The binder covered a mostly helical surface on a type II toxin-antitoxin system VapC family toxin from Prosthecobacter sp., where leucine, valine and alanine side chains lay among polar and charged ones. It was a 66-residue minibinder that met this surface with its second and third helices and nearby loops. All structures and effects on binding described here were computed, not measured.

Target sequence: MRVFLDTNILLDVLEQRAPHDADSLNVLQCCGTRGHQVFMAWHSLANVFYIYGLKAGEATARKALQELLQVVTIATVGHEQALRAFTLGFTDLEDALQTVSAESCSAQCIITRNGPDFAASPVPVLTPVEFLLQYP

Starting binder sequence: SEEEREKEMEKRAEKVVKKMVKEDGDDPKILLRIFVALYKMGVNLKIFAKMRKLAKELLKEWKESQ

Predicted complex (target, then binder):
């Protein structure tokens, strides 16, 4: 299947800080074992670099993102997806941009710890725990 | 058997984790690199959980020995 990761799941993987790191890492490991394709938004690359770079430094963040890109694929989007994001009724535009990115790669679900933030998503939304229960 | 295959994979994963910590224990991204290695090996979640715990224990010991 095709699985799309919210920015915060990517940060869990990079930072590996308790309490959320284990479930987020288990989602990716499960995808690797089962042969699921894992995607992230293009703009999440910049957001993760900025956020993680503030904590770990630019050189560390660059290398960590190169490692992450060995297991996660960037979803391709263009102008029409950007226009669509404004029509979805999200409170946070960044979450709408992630949702249209998930649509562009035909993702079957979005993985997030913050399900209510994705209430307007036409793509099914699962927490890491919900995903692991539904797809073991 | 599947039990034998699982034990072989766990043994291989343990060797990889031990080697990576010994060689690169000072790398601030070592846990991410170990995750990527275990991912590429295709270990199941049971082995993954064990190896993650082992990696953290070995890194603590490595830092205390420096």
């Amino acid at each position: 299947m095709r699985v799309f990761l919210d920015t915060n799941i990517l940060l869990d993987v990079l930072e590996q800080r308790a309490p959320h790191d284990a479930d987020s890492l288990n989602v990716l490991q499960c995808c690797g074992t089962r042969g699921h394709q894992v995607f992230m938004a293009w703009h999440s690359l910049a957001n993760v670099f900025y956020i993680y770079g503030l904590k770990a430094g630019e050189a560390t963040a660059r290398k960590a993102l190169q490692e992450l890109l060995q297991v996660v694929t960037i979803a391709t989007v263009g102008h029409e997806q950007a226009l669509r994001a404004f029509t979805l009724g999200f409170t946070d535009l960044e979450d709408a941009l992630q949702t249209v990115s998930a649509e562009s790669c035909s993702a079957q679900c979005i993985i997030t710890r913050n399900g209510p933030d994705f209430a307007a998503s036409p793509v099914p939304v699962l927490t890491p725990v919900e995903f692991l229960l539904q797809y073991p | 058997s599947e039990e034998e295959r699982e034990k072989e994979m766990e043994k291989r994963a343990e060797k990889v984790v031990k080697k990576m910590v010994k060689e690169d224990g000072d790398d601030p991204k070592i846990l991410l690199r170990i995750f990527v290695a275990l991912y590429k090996m295709g270990v199941n979640l049971k082995i993954f959980a064990k190896m993650r715990k082992l990696a953290k224990e070995l890194l603590k010991e490595w830092k205390e020995s420096q």

The first trial changed the starting binder's Pro28 to Gly and Val36 to Ala. The loop proline had rested on the target's Thr60, and the second-helix valine on its Glu67 and Gln70. The pair was expected to hurt badly and was dropped. No reliable bound arrangement emerged, so a looser loop and lost side-chain bulk were only possible explanations.

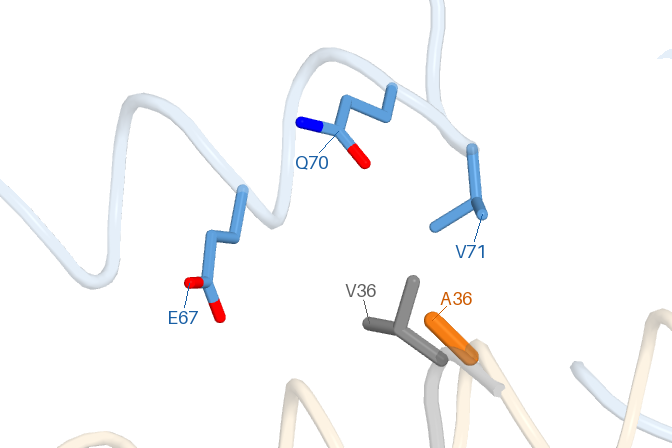
Binder Val36 to Ala, with the old side chain in gray, the new one in orange, and target Glu67, Gln70 and Val71 in blue. Dashes in these pictures mark polar contacts in a single prediction; a bond that most other predictions lack is treated as absent in the text.

Trial 2 changed Lys29 to Glu in the binder's loop, where the lysine had lain against target Thr60, Lys63 and Ala64. This was expected to help, and the variant became the current lead. Glutamate stayed against Thr60 and Ala64 and hydrogen-bonded to target Tyr52. That bond, or the removal of a positive charge near Lys63, may have outweighed losses elsewhere, including binder Lys56's salt bridge to target Asp21.

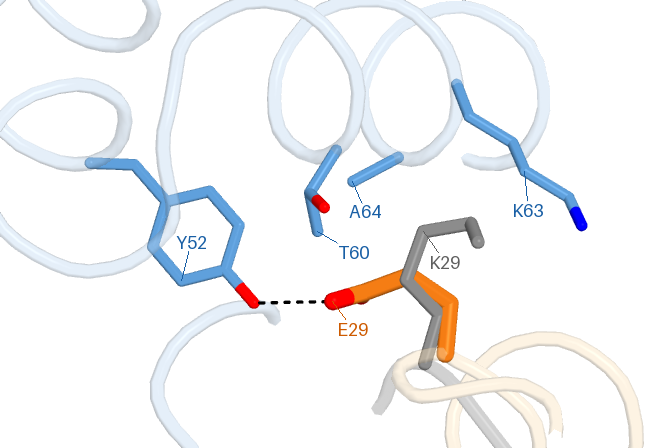
Binder Lys29 to Glu beside target Tyr52, Thr60, Lys63 and Ala64.

Trial 3 combined Glu29 to Val, at the residue bonded to target Tyr52, with Arg33 to Lys, at one touching target Glu67. Together they were expected to help, and both entered the current lead. Valine gave up Tyr52 and settled against target Lys63 and Ala64, while lysine kept the Glu67 contact. A compact nonpolar group plausibly suited the alanine and the hydrocarbon stem of Lys63.

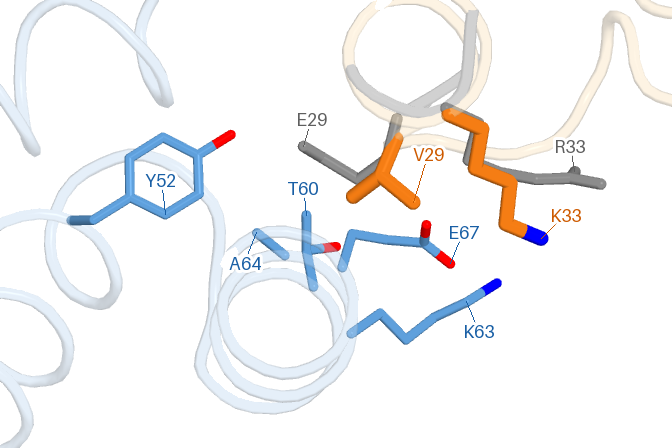
Binder Glu29 to Val and Arg33 to Lys, with target Tyr52, Lys63, Ala64 and Glu67.

On the binder's third helix, trial 4 changed Arg52 to Met. The arginine had formed a salt bridge with target Asp21 and leaned on target Leu25. The replacement was expected to hurt and was not kept. Methionine could not pair with the acid and only grazed Leu25, which suggested that both charge and reach were useful here.

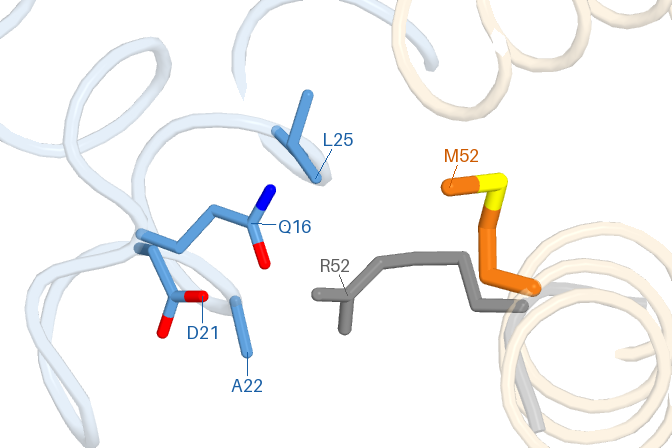
Binder Arg52 to Met near target Asp21 and Leu25.

Trial 5 changed Val36 to Arg and Leu45 to Asn. The valine had contacted target Glu67, Gln70 and Val71, and the third-helix leucine target Asn26 and Gln29. Expected to hurt severely, the pair was discarded. Arginine gained a salt bridge to Glu67 and asparagine a hydrogen bond to Asn26's backbone, but binder Lys40 lost its hold on Gln70. The new polar links apparently did not repay the disturbed fit.

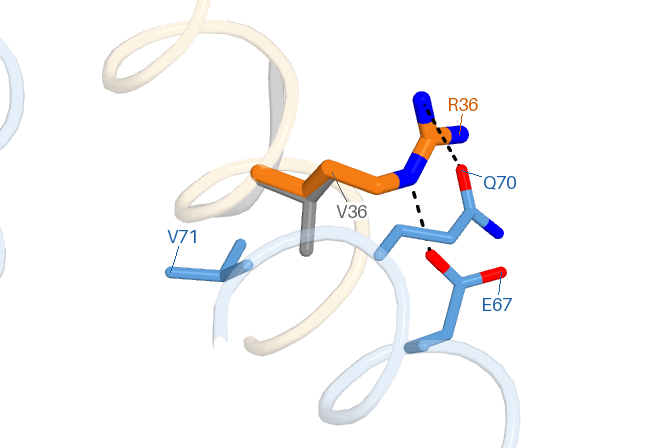
Binder Val36 to Arg facing target Glu67, Gln70 and Val71.

In trial 6, Val29 to Ser altered the residue against target Lys63 and Ala64, and Leu31 to His one that skimmed target Gln16. This was expected to hurt greatly, so the current lead stood. Histidine hydrogen-bonded to Gln16, but serine scarcely reached the target. Losing valine's nonpolar contact was a plausible cause, though the histidine could have contributed.

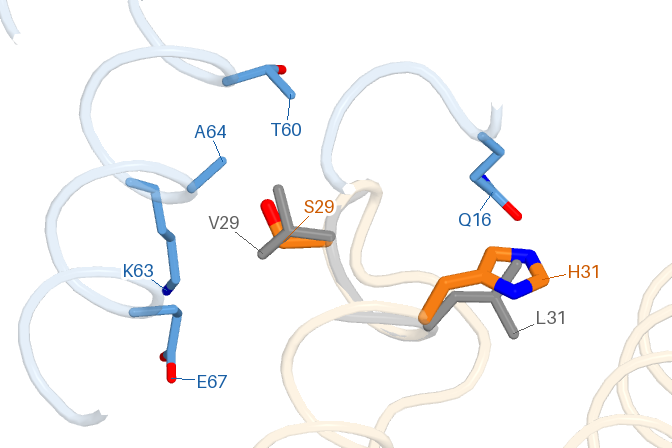
Binder Val29 to Ser and Leu31 to His, with target Gln16, Thr60, Lys63 and Ala64.

Trial 7 paired Leu38 to Ser with Leu45 to Phe. Binder Leu38 had made a backbone hydrogen bond with target Gln29, while Leu45 lay against that glutamine and target Asn26. The combination was expected to hurt and was set aside. Serine added a hydrogen bond to Gln29, whereas phenylalanine left it and reached target Cys30 and Leu132. Nonpolar cover over Gln29 may have mattered more than these gains.

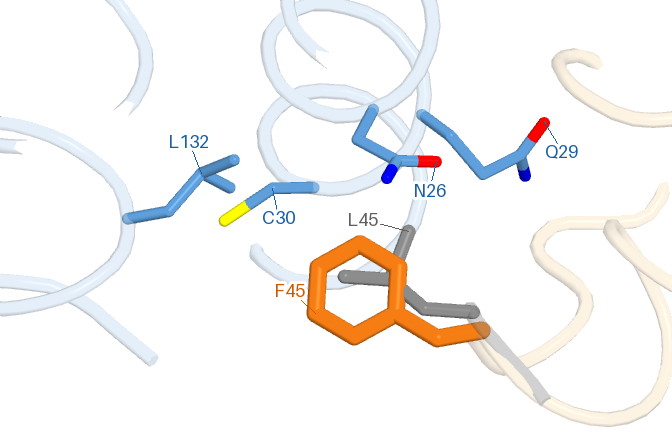
Binder Leu45 to Phe among target Asn26, Gln29, Cys30 and Leu132.

Trial 8 changed Leu32 to Thr and Arg52 to Tyr. The leucine had nestled among target Leu14, Ala64 and Glu67, and the arginine had engaged target Asp21 and Leu25. These replacements were expected to hurt badly, and neither was kept. Threonine only brushed the leucine's partners, and tyrosine held Leu25 without the salt bridge. Either an underfilled patch or the missing charge could have been responsible.

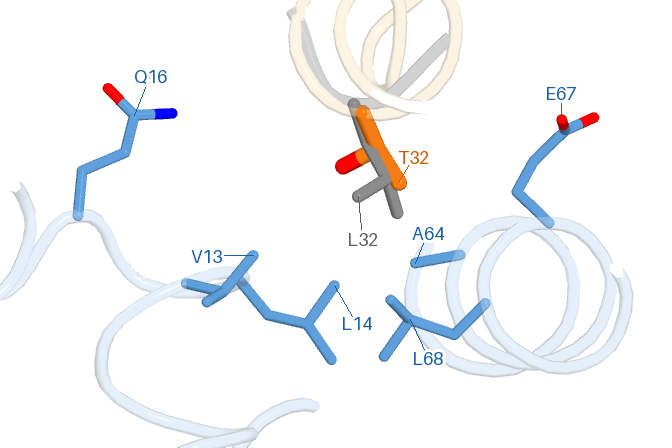
Binder Leu32 to Thr near target Leu14, Ala64 and Glu67.

Leu31 to Asp and Lys33 to Ala made up trial 9. The leucine had lightly touched target Gln16, and the lysine had lain along target Glu67. The pair was expected to hurt and went no further. Aspartate made fuller contact with Gln16, but alanine hardly reached Glu67. Removing a long, positive side chain beside that acid offered one explanation, although the added negative charge was another.

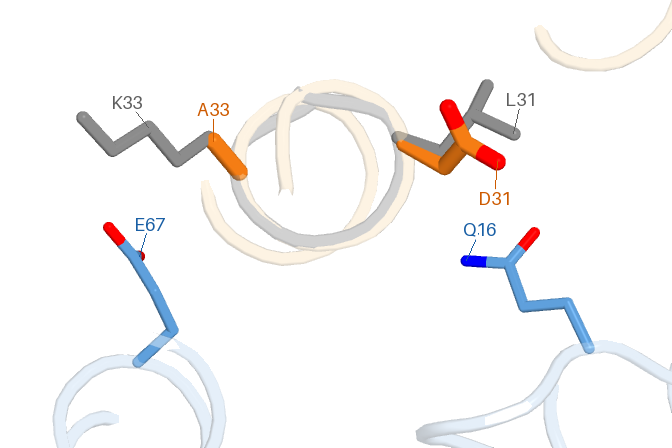
Binder Leu31 to Asp and Lys33 to Ala, with target Gln16 and Glu67.

Trial 10 changed Lys33 to Arg, beside target Glu67, and Phe35 to Trp, over target Leu25 and Leu28. Little difference was expected, and the current lead stayed. Arginine kept the Glu67 contact, while tryptophan retained only Leu25, so the larger ring seemed to offer nothing. Binder Arg52 also lost its salt bridge to target Asp21, and the contacts did not explain why this carried no net cost.

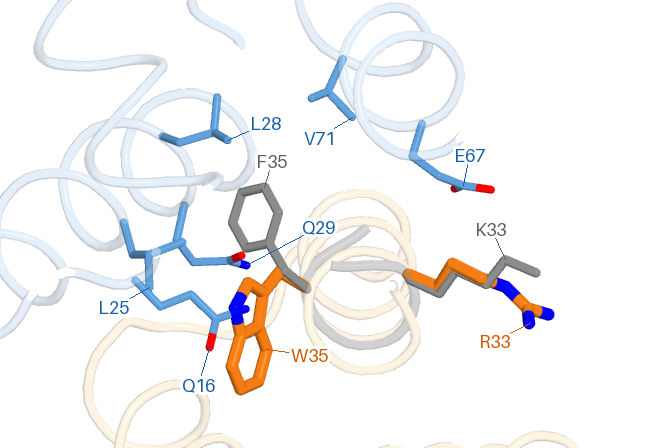
Binder Phe35 to Trp and Lys33 to Arg, with target Leu25, Leu28 and Glu67.

Trial 11 introduced Leu32 to Arg and Phe48 to Tyr. The leucine had sat among target Leu14, Ala64 and Glu67, and the third-helix phenylalanine against target Leu25 and Gln29. The change was expected to hurt severely and was rejected. The binder could not be placed with confidence. Forcing a charge into a partly nonpolar site was a reasonable suspect, but tyrosine's hydroxyl was not tested separately.

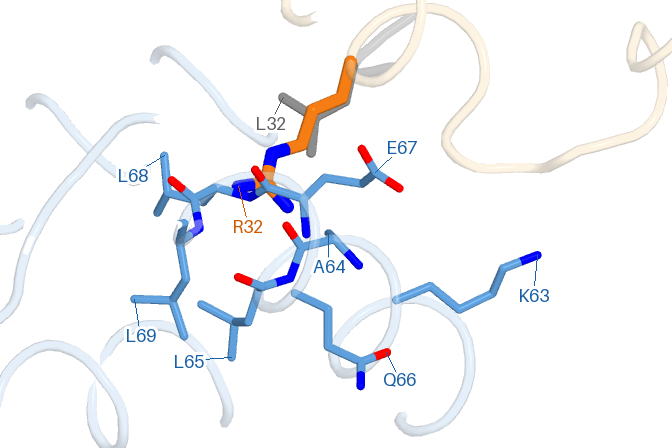
Binder Leu32 to Arg, laid onto the earlier design's pose, near target Ala64, Glu67 and Leu68.

In trial 12, Leu32 to Ile altered the same leucine, and Tyr39 to Ile removed a ring lying against target Leu28, Gly32 and Val71. The pair was expected neither to help nor to hurt and was not adopted. Binder Ile32 met target Val13 and Leu14, while Ile39 touched target Leu28, Gln29 and Val71 and preserved a backbone hydrogen bond with Gln29. Both sites seemed to accept another sizeable nonpolar residue.

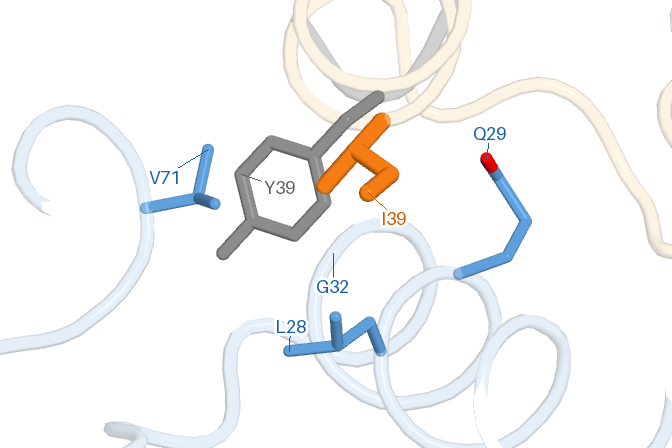
Binder Tyr39 to Ile against target Leu28, Gln29, Gly32 and Val71.

Trial 13 changed Lys33 to Ser, next to target Glu67, and Gly42 to Tyr, at a loop position just grazing target Gln29 and Thr33. This variant was expected to hurt greatly and was dropped. With no dependable model of the complex, contacts could not explain the result. The shorter side chain near Glu67 or a bulky ring in the turn might have been at fault.

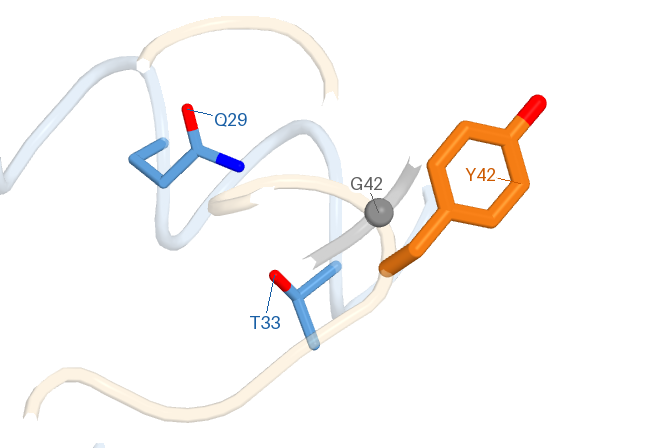
Binder Gly42 to Tyr, overlaid on the earlier design's pose, with target Gln29 and Thr33.

Trial 14 combined Tyr39 to Leu with Val43 to Asn. The tyrosine had covered target Leu28, Gly32 and Val71, and the loop valine had made backbone hydrogen bonds with target Gln29 and Thr33. Together they were expected to hurt badly, leaving the current lead in place. Asparagine kept those bonds and leucine still reached Leu28 and Val71, but binder residues 38 and 39 lost their backbone bonds with Gln29. Further losses at target Thr60 and Asp21 suggested that the whole binder had shifted.

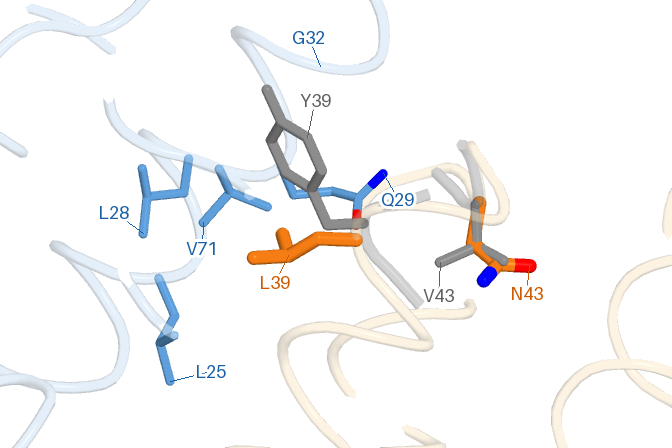
Binder Tyr39 to Leu and Val43 to Asn, with target Leu28, Gln29, Gly32 and Val71.

Trial 15 made the single replacement Gly42 to Lys, where the glycine had faintly touched target Gln29 and Thr33. No real effect was expected, and glycine was retained. Lysine merely skimmed those residues and target Gly32, probably too lightly to matter.

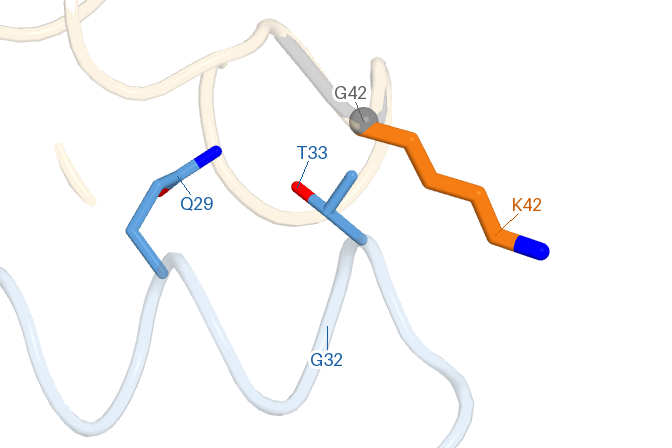
Binder Gly42 to Lys near target Gln29, Gly32 and Thr33.

Trial 16 repeated Gly42 to Lys at that fringe and added Ser65 to Gln, near the end of the third helix, where serine had no lasting target contact. The expected effect was again neutral, and neither was carried forward. Lysine made the same glancing contacts, and glutamine found no steady partner, presumably lying outside the interface.

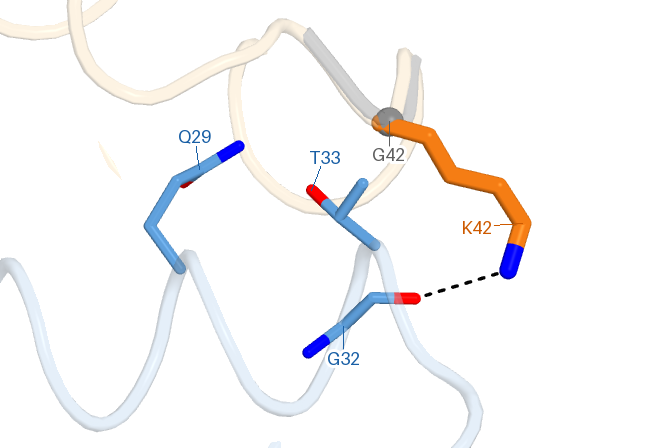
Binder Gly42 to Lys alongside target Gln29, Gly32 and Thr33.

Trial 17 changed only Lys33 to Arg, at the residue resting on target Glu67. It was expected to leave binding much the same, so lysine stayed. Arginine made the same contact, and the two positive side chains appeared interchangeable. By inference, the gain in trial 3 had come mainly from binder Val29.

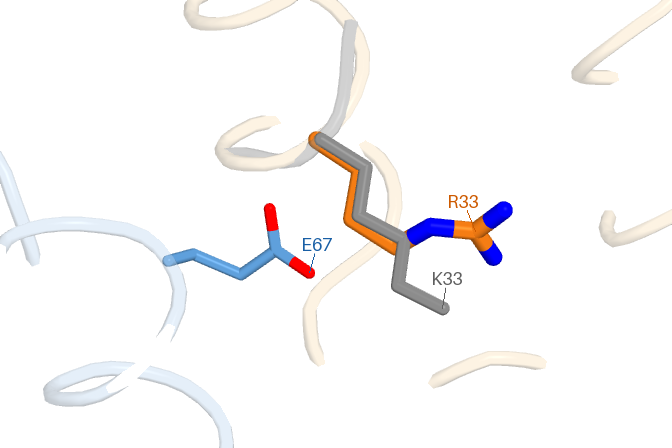
Binder Lys33 to Arg beside target Glu67.

Trial 18 changed Phe35 to Leu and Tyr39 to Phe on the second helix. The phenylalanine had touched target Leu25 and Leu28, and the tyrosine target Leu28, Gly32 and Val71. The pair was expected to help and entered the current lead. Leucine retained only Leu25, while binder Phe39 kept the tyrosine's contacts, including the backbone bond with target Gln29, and added target Cys31. A ring without a hydroxyl may have suited this nonpolar patch better, though neither replacement was tested alone.

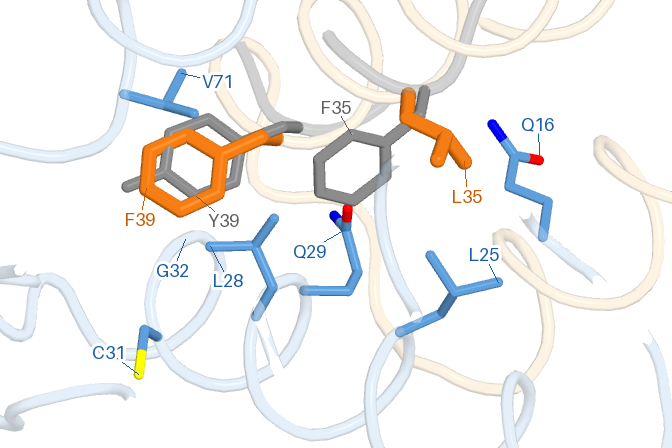
Binder Tyr39 to Phe and Phe35 to Leu, with target Leu25, Leu28, Cys31, Gly32 and Val71.

That design was the best overall, with a confidently modelled interface and a large predicted advantage over the start. Its net replacements were Lys29 to Val, Arg33 to Lys, Phe35 to Leu and Tyr39 to Phe.

Final binder sequence: SEEEREKEMEKRAEKVVKKMVKEDGDDPVILLKILVALFKMGVNLKIFAKMRKLAKELLKEWKESQ

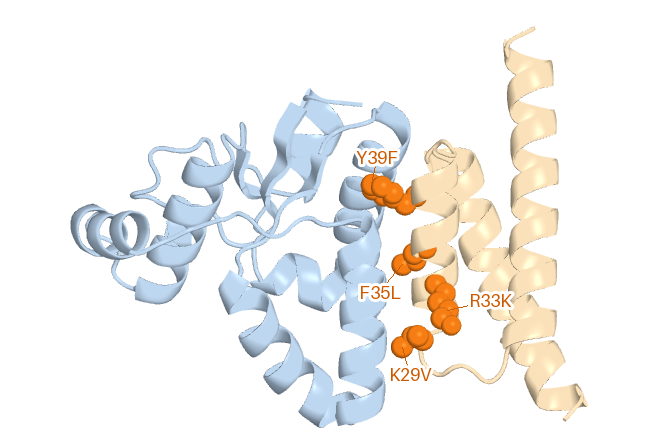
The final complex, with the target in pale blue, the binder in pale orange, and side chains that differ from the start as orange spheres.

The predictions favored a nonpolar face along the binder's second helix: Leu32 against target Leu14 and Ala64, Leu35 on target Leu25, Val36 beside target Gln70 and Val71, and Phe39 over target Leu28 and Cys31. Binder Pro28 and Val29 extended that face toward target Thr60, Lys63 and Ala64, while binder Leu45 and Phe48 covered the target's Leu25, Asn26 and Gln29. Around it, the favored polar residues were lysine or arginine at binder position 33 near target Glu67, Lys40 bonded to target Gln70, and Arg52 paired with target Asp21. Binder residues 38, 39 and 43 held target Gln29 through backbone hydrogen bonds.

The predictions disfavored removing the positive charge at binder positions 33 and 52, and putting smaller or polar residues in place of Val29, Leu32, Val36 or Leu45, even when the variant gained hydrogen bonds. Most of those warnings rested on paired replacements. Larger rings at binder positions 35, 42 and 45 brought no predicted benefit in the combinations tried, and the modelled preference was for closely fitting nonpolar side chains bordered by complementary charges.